Designing an antibody against a bacterial helix-turn-helix protein

Target sequence: MDKKEKIKQDFGSHLQKLRVSKDLSIRKLASRSNLEYSQVQRIEQGKVNITLSTIHALAEGLEISTAELFTY

Starting antibody Fv: VH: QVQLVQSGAEVKKPGASVKVSCKASGYISPNSLLSWVRQAPGQGLEWMGVILLGEKPKYAQKLQGRVTMTTDTSTSTAYMELRSLRSDDTAVYYCARQYKGNLDVWGQGTTVTVSS VL: DIQMTQSPSSLSASVGDRVTITCRASEDIDSVLSWYQQKPGKAPKLLIYAADDLETGVPSRFSGSGSGTDFTLTISSLQPEDFATYYCQQDDKWITFGQGTKLEIK

Backbone model:
Amino acid sequence: MDKKEKIKQDFGSHLQKLRVSKDLSIRKLASRSNLEYSQVQRIEQGKVNITLSTIHALAEGLEISTAELFTY
Amino acid sequence: QVQLVQSGAEVKKPGASVKVSCKASGYISPNSLLSWVRQAPGQGLEWMGVILLGEKPKYAQKLQGRVTMTTDTSTSTAYMELRSLRSDDTAVYYCARQYKGNLDVWGQGTTVTVSS
Amino acid sequence: DIQMTQSPSSLSASVGDRVTITCRASEDIDSVLSWYQQKPGKAPKLLIYAADDLETGVPSRFSGSGSGTDFTLTISSLQPEDFATYYCQQDDKWITFGQGTKLEIK
């Protein structure tokens, strides 16, 4: 089992859960986060090792703390 | 590995309700979502809604008001209740785990027949 | 809601044939597209996610392509076990499925 892959997959699934809970499409979250549609898509699919600035952008788009983004 | 085992077939009259269970065995990530999907005889797949652990479920618009999805974490079991049944609710009902944006694990299906 | 339109609705093919099935989304969904295989009496099985990524254990004769609104599933050399119904699925906000494509033996 690849630990890096599991980290990305678990984060991606958590992001999807939070987004869906807030009634946001991938397109809407990307817009609110000032990210590209494809960036949010690939993050949710566990394909990306995201940057610190992207973490903050997602938290802003979801209107939650960065801490809540990693509470899982 | 995760397995989803559903309750057995049901025969109902129009106007009744049905409650289908979906029991998970094995590890379920708290980041997993559980969707319900149905398939009428000879027809395609229709998404019904999703359970979000720790959050309110989300339902397909055409079923809003007739469907309730719940969980019992002590038994690792999810439930889907469909009320005011009509003949066009006759279908196989599936639960499916959503992880990494994909429905990667499916239950075996529960046949619900609604006939007068 | 985003509508998914598959074509053809059915096709007949022989073992060894190259088969292509298409799926069109009513809106741009980038690559948020999955393909499922379903055999009679069985639950669907995930084949491809993210438009072109093979799920673990899926034979390499299956491939996906496309982005935006137009997507294809290709089986490069059809095998007897590939006769089934195939569904595309999008997941931008709410899940919707295509109506299915039934692949039959000629």

The site is mostly helical. It runs from target Lys6 to Arg27 and also takes in Tyr37, Ser38, Gln41, Glu44, Gln45, Lys47 and Tyr72. Antibody residues are marked HC (heavy chain) or LC (light chain) and numbered sequentially along each chain; unmarked residues belong to the target. All structures here are computed models, and all binding outcomes are predictions drawn from them, not measurements. Each variant is compared with the template, the best design so far.

1. HC leucine 33 to glutamine, LC aspartate 30 to histidine and LC aspartate 91 to valine change residues that respectively contact Lys17, rest against Tyr37 and hydrogen-bond to Gln16. Does this variant show enhanced affinity? Prediction: No, greatly diminished. The model cannot place it reliably on the target, and the three effects cannot be separated.

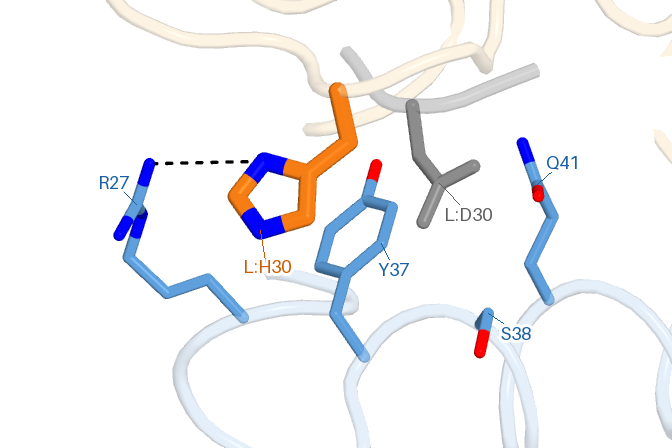
LC aspartate 30 to histidine near Arg27, Tyr37, Ser38 and Gln41, with the old side chain gray, the new one orange and target residues blue. Throughout, dashed lines are the polar contacts of just the one model drawn; the text follows the consensus of the predictions, so the two can differ.

2. HC leucine 52 to phenylalanine and HC lysine 58 to asparagine accompany LC serine 31 to lysine. Both HC residues lie against Val20 and Ser21, the lysine also forming a salt bridge with Asp23; the serine's backbone bonds to Gln41. What does this do to affinity? Prediction: Lowers it sharply. No dependable complex emerges, perhaps partly because asparagine cannot supply the salt bridge.

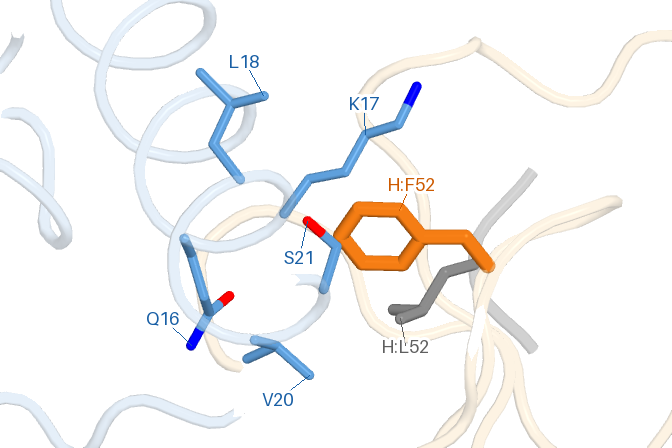
HC leucine 52 to phenylalanine beside Lys17, Val20 and Ser21.

3. This variant combines HC leucine 53 to glutamate, HC lysine 58 to tyrosine and HC glutamine 98 to leucine. The leucine's backbone bonds to Lys17, the lysine pairs with Asp23, and the glutamine grazes Gln16. How would the interaction change? Prediction: It would weaken greatly. The binding position becomes uncertain. Losing the lysine's charge is again a suspect, though not the only one.

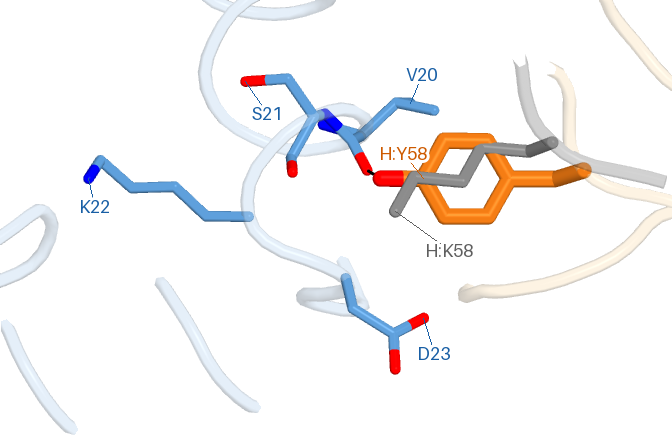
HC lysine 58 to tyrosine beside Val20, Ser21 and Asp23.

4. HC tyrosine 99 to arginine replaces a ring that lies against Gln9 and Ser13 and hydrogen-bonds to Asp10. What is the binding outcome? Prediction: Severely impaired binding, with no trustworthy placement. Although Asp10 offers an opposite charge, this spot may suit an uncharged side chain better than one that is costly to withdraw from water.

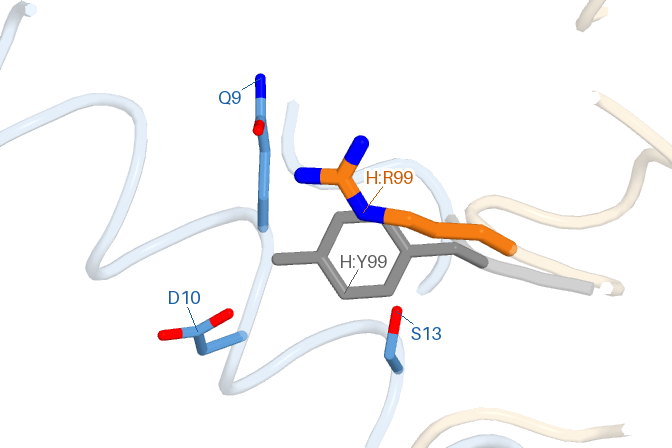
HC tyrosine 99 to arginine, laid onto the template's pose near Gln9, Asp10 and Ser13.

5. LC aspartate 92 to glycine removes a side chain that hydrogen-bonds to Tyr37 and the backbone of Ile26 and Arg27. The aspartate's own backbone bonds to Arg19 and Ile26. Claim: this variant binds better. Agree or disagree? Prediction: Disagree; it binds far worse. No convincing complex forms. Glycine cannot make the side-chain bonds and may also loosen the loop.

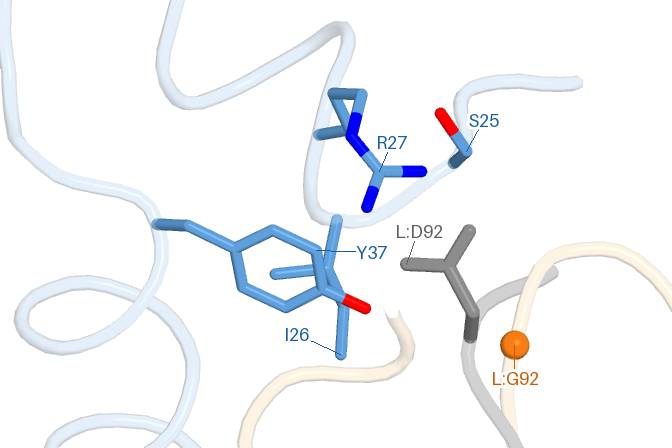
LC aspartate 92 to glycine, laid onto the template's pose near Ile26, Arg27 and Tyr37.

6. LC aspartate 92 to asparagine puts a similarly sized amide into that same network around Ile26, Arg27 and Tyr37. Good idea or bad idea for binding? Prediction: Bad idea; binding drops steeply, and the model again finds no settled placement. Negative charge probably matters here, since a carboxylate accepts hydrogen bonds from backbone NH groups especially well and complements Arg27.

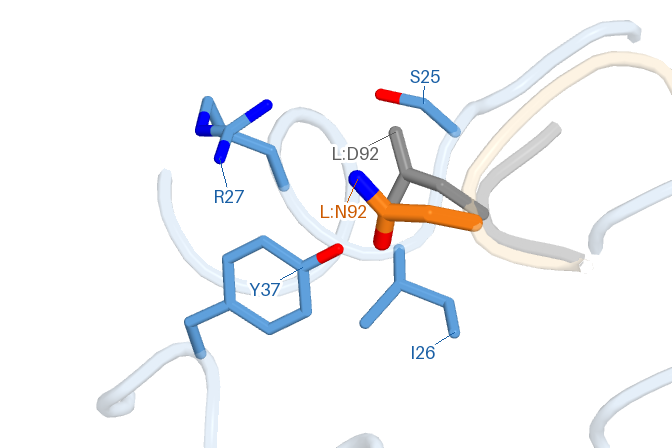
LC aspartate 92 to asparagine, laid onto the template's pose near Ile26, Arg27 and Tyr37.

7. HC glycine 101 to leucine adds a side chain where the loop only brushes Gln16. Is affinity enhanced? Prediction: Yes, greatly. Leucine nestles against Gln16, Glu44 and Gln45, probably filling vacant space along their carbon-rich stems. LC Ser31 gains a bond to Gln41, while the bonds from HC Lys100 to Ser13 and LC Asp92 to Arg27 disappear. This variant becomes the template.

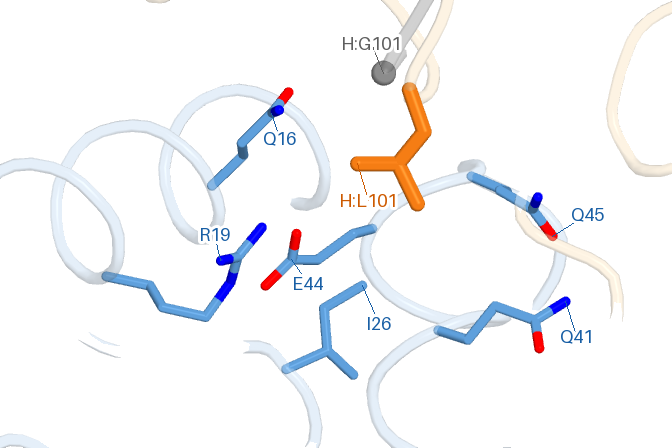
HC glycine 101 to leucine among Gln16, Ile26, Glu44 and Gln45.

8. HC serine 29 to threonine, HC asparagine 31 to threonine and HC valine 50 to asparagine come together. The serine and valine skim Asp10 and Val20, respectively; the asparagine hydrogen-bonds to Asp10, Ser13 and His14 and touches Tyr72. What happens to affinity? Prediction: It falls sharply. The complex cannot be modeled reliably. HC Asn31 has the most contacts to lose, but its role is not isolated.

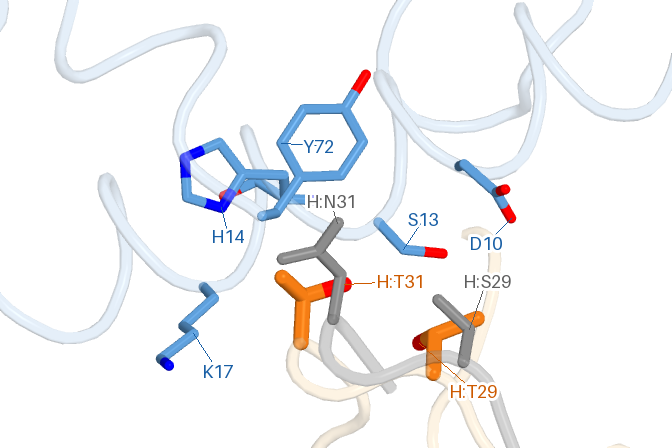
HC asparagine 31 to threonine and serine 29 to threonine near Asp10, Ser13, His14 and Tyr72.

9. HC glutamate 55 to glutamine and HC leucine 101 to proline join LC valine 32 to isoleucine. The glutamate touches Ser21; the leucine meets Gln16, Glu44 and Gln45; the valine meets Ile26, Tyr37 and Gln41. How would the interaction change? Prediction: It would become much weaker, with no clear binding position. Proline may forfeit leucine's packing and distort the loop, though the other substitutions could contribute.

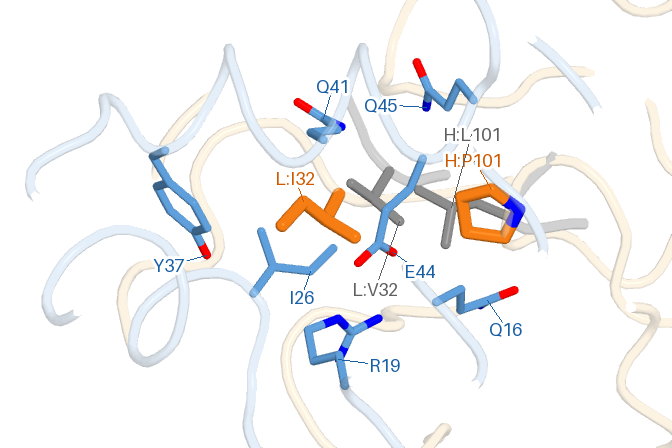
HC leucine 101 to proline and LC valine 32 to isoleucine near Gln16, Ile26, Tyr37 and Gln45.

10. HC lysine 100 to arginine is paired with LC serine 31 to lysine. The original lysine rests against Gln9 and Gln45, while the serine bonds to Gln41 through backbone and side chain. How is binding best characterized? Prediction: Improved. Arginine keeps the same neighbors, and LC Lys31 retains only the backbone bond, so the contacts do not explain the gain. Both substitutions enter the template.

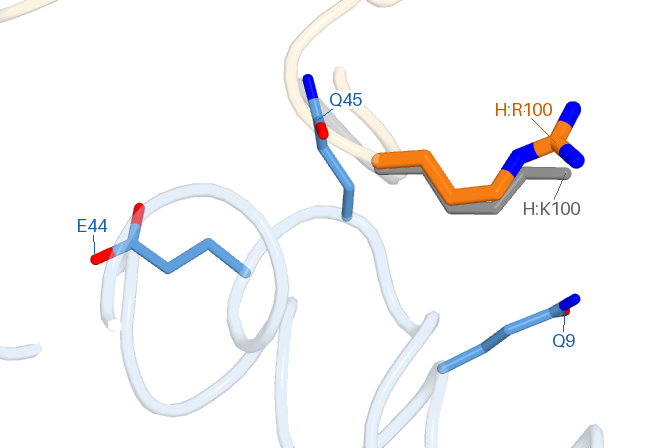
HC lysine 100 to arginine near Gln9, Glu44 and Gln45.

11. HC lysine 58 to asparagine now appears alone. The lysine lies against Val20 and Ser21, bonds to the Ser21 backbone and pairs with Asp23. Claim: this variant binds better. Agree or disagree? Prediction: Disagree; it binds far worse. Asparagine scarcely reaches Val20 and Asp23, and HC contacts with Asp10, Lys17 and Ser21 are lost elsewhere. LC Lys93 picks up a salt bridge to Asp23, apparently without compensating. Length and positive charge both seem useful at HC 58.

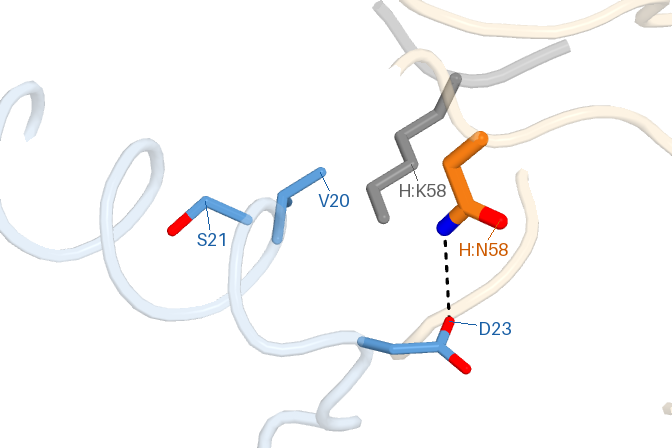
HC lysine 58 to asparagine beside Val20, Ser21 and Asp23.

12. HC asparagine 31 to glutamate, HC glutamate 55 to serine and LC aspartate 92 to tyrosine alter the contacts around His14, Ser21 and Ile26, respectively. Good idea or bad idea? Prediction: Bad idea; binding drops steeply. No credible placement results. A bulky, uncharged ring at LC 92 is a plausible cause, given the earlier variants there, but the HC changes may share responsibility.

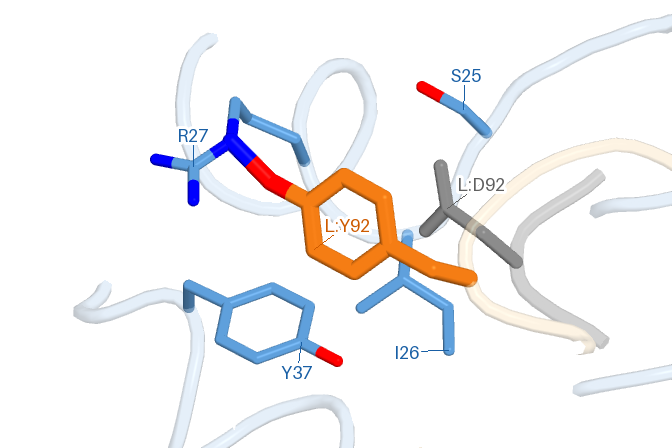
LC aspartate 92 to tyrosine near Ser25, Ile26, Arg27 and Tyr37.

13. LC aspartate 30 to serine, LC aspartate 91 to asparagine and LC aspartate 92 to glutamate change residues that respectively touch Tyr37, bond to Gln16, and bond to Arg19, Ile26 and Tyr37. Is affinity enhanced? Prediction: Yes. LC Ser30 adds a hydrogen bond to Gln41, while LC Asn91 gives up the one to Gln16. LC Glu92 preserves its network, bonds to Ser25 and forms a salt bridge with Arg27. The added bonds may explain the gain, and all three substitutions join the template.

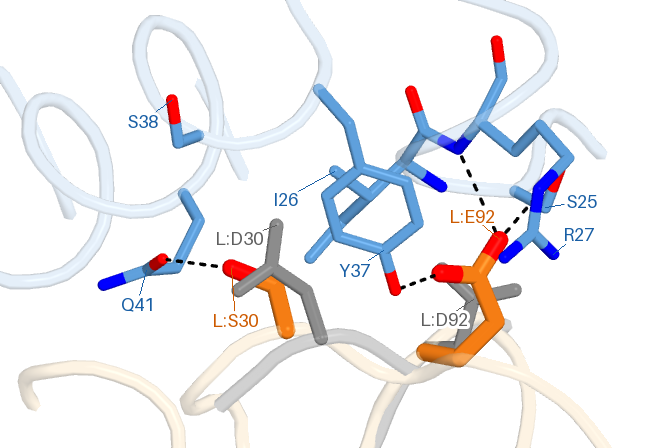
LC aspartate 92 to glutamate and aspartate 30 to serine near Ser25, Arg27, Tyr37 and Gln41.

14. HC tyrosine 27 to phenylalanine and HC leucine 101 to isoleucine accompany LC aspartate 53 to lysine. The tyrosine grazes Lys6, the leucine now meets Gln16, Ile26, Glu44 and Gln45, and the aspartate pairs with Lys47. What does this do to affinity? Prediction: Lowers it greatly. Isoleucine no longer reaches Gln16 or Ile26, and neither other new residue holds a lasting contact. Poorer filling and like charges facing each other at Lys47 could both contribute.

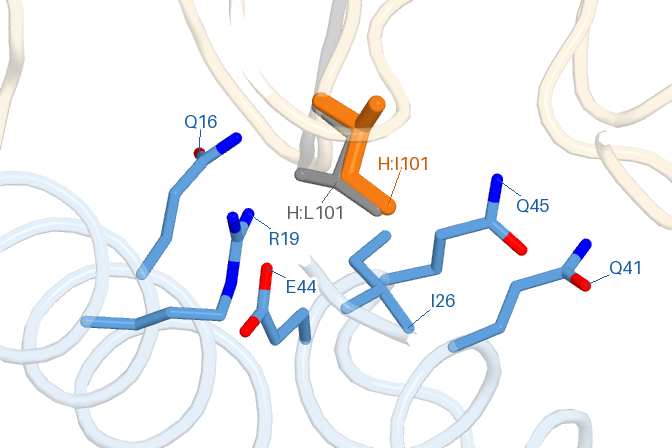
HC leucine 101 to isoleucine among Gln16, Ile26, Glu44 and Gln45.

15. HC leucine 33 to phenylalanine joins LC isoleucine 29 to threonine and LC asparagine 91 to alanine. The leucine lies against Gln16 and Lys17; the isoleucine brushes Arg27 and Tyr37, and the asparagine Gln16, Arg19 and Ile26. How would the interaction change? Prediction: It would weaken greatly. Phenylalanine keeps both neighbors, the LC residues shed only faint contacts, and some HC contacts even appear elsewhere. The contacts leave this loss unexplained.

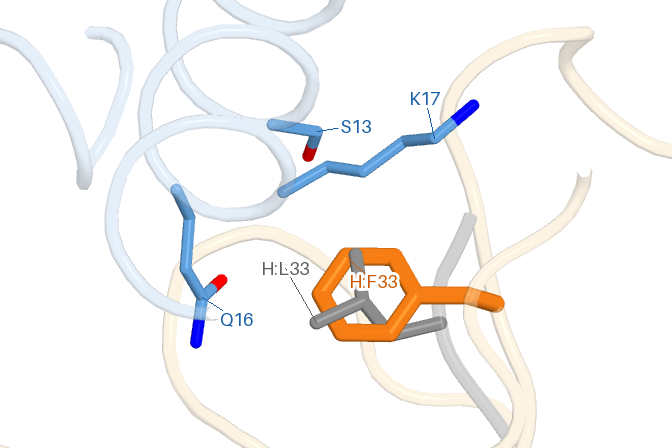
HC leucine 33 to phenylalanine beside Ser13, Gln16 and Lys17.

16. HC arginine 100 to lysine and LC glutamate 92 to aspartate restore two starting residues. The arginine touches Gln9 and Gln45; the glutamate's partners include Ser25, Ile26, Arg27 and Tyr37. What is the binding outcome? Prediction: Essentially unchanged. Lysine keeps the same neighbors. Aspartate loses the Ser25 contacts and Arg27 salt bridge but retains the core hydrogen bonds. Charge may matter more than exact length at both positions. The template stays.

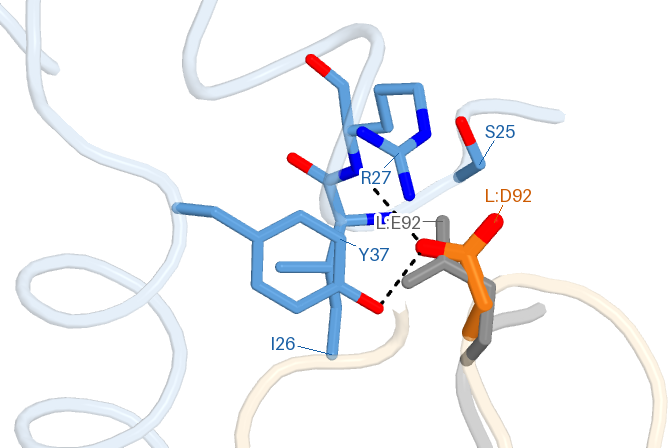
LC glutamate 92 to aspartate near Ser25, Ile26, Arg27 and Tyr37.

17. HC tyrosine 99 to phenylalanine removes the hydroxyl from a residue that bonds to Asp10 and lies against Gln9 and Ser13. Claim: this variant binds better. Agree or disagree? Prediction: Disagree; it is about equal. Only the Gln9 contact remains, suggesting that the Asp10 bond contributes little. The template keeps tyrosine.

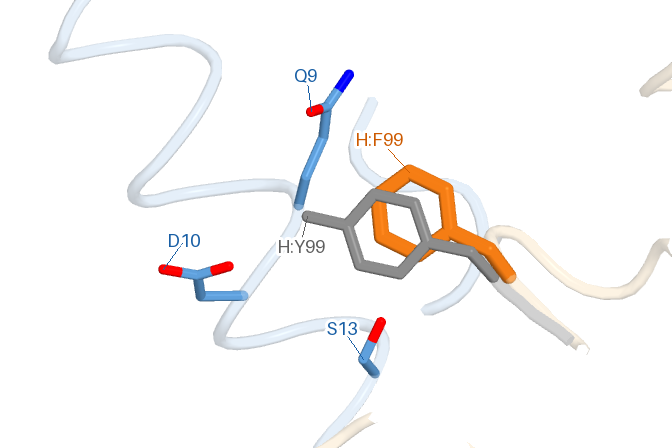
HC tyrosine 99 to phenylalanine near Gln9, Asp10 and Ser13.

18. This variant combines HC leucine 53 to isoleucine, HC glutamine 98 to asparagine and HC tyrosine 99 to leucine. The original residues respectively bond to Lys17 through the backbone, graze Gln16, and meet Gln9, Asp10 and Ser13. Good idea or bad idea? Prediction: Neither, really; binding holds steady. The first two contacts persist, while HC Leu99 only skims Ser13 and Gln16. New bonds from HC Arg100 to those same residues may compensate. The template is retained.

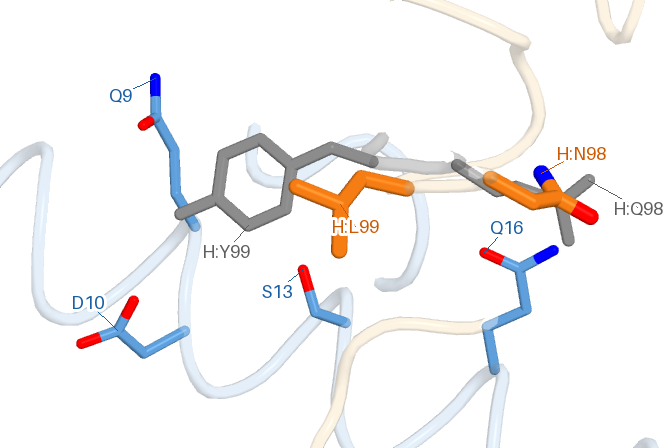
HC tyrosine 99 to leucine and glutamine 98 to asparagine near Gln9, Asp10, Ser13 and Gln16.

The best design overall is variant 13, which carries HC Arg100 and Leu101 with LC Ser30, Lys31, Asn91 and Glu92. Its interface is modeled with confidence, and it is predicted to bind far better than the starting antibody.

Final sequences: VH: QVQLVQSGAEVKKPGASVKVSCKASGYISPNSLLSWVRQAPGQGLEWMGVILLGEKPKYAQKLQGRVTMTTDTSTSTAYMELRSLRSDDTAVYYCARQYRLNLDVWGQGTTVTVSS VL: DIQMTQSPSSLSASVGDRVTITCRASEDISKVLSWYQQKPGKAPKLLIYAADDLETGVPSRFSGSGSGTDFTLTISSLQPEDFATYYCQQNEKWITFGQGTKLEIK

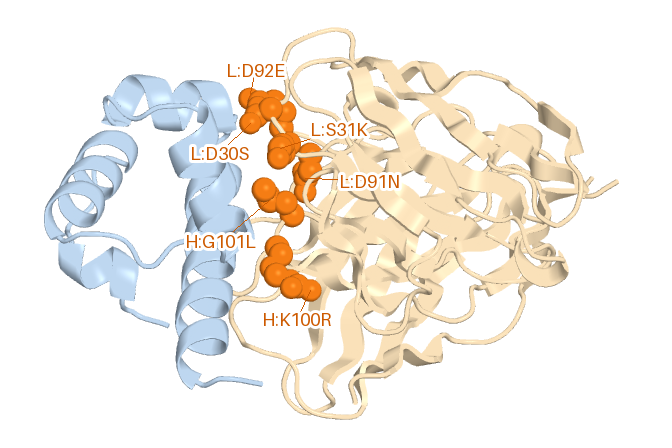
The final complex, with the target pale blue, the binder pale orange and side chains that differ from the start as orange spheres.

The predictions favor three features most clearly: an acidic side chain at LC 92 facing Ile26, Arg27 and Tyr37; a long, positive lysine at HC 58 reaching past Val20 and Ser21 to Asp23; and leucine at HC 101 filling the space among Gln16, Ile26, Glu44 and Gln45. HC 99 appears to accept tyrosine or phenylalanine, and leucine alongside other changes, while HC 100 seems to take either lysine or arginine.

Evidence from combined substitutions is less certain, but it supports keeping HC Asn31 against His14, HC Leu33 against Lys17 and LC Asp53 opposite Lys47. The predictions argue against removing the charge at LC 92 or HC 58, placing arginine at HC 99, or leaving the space at HC 101 unfilled.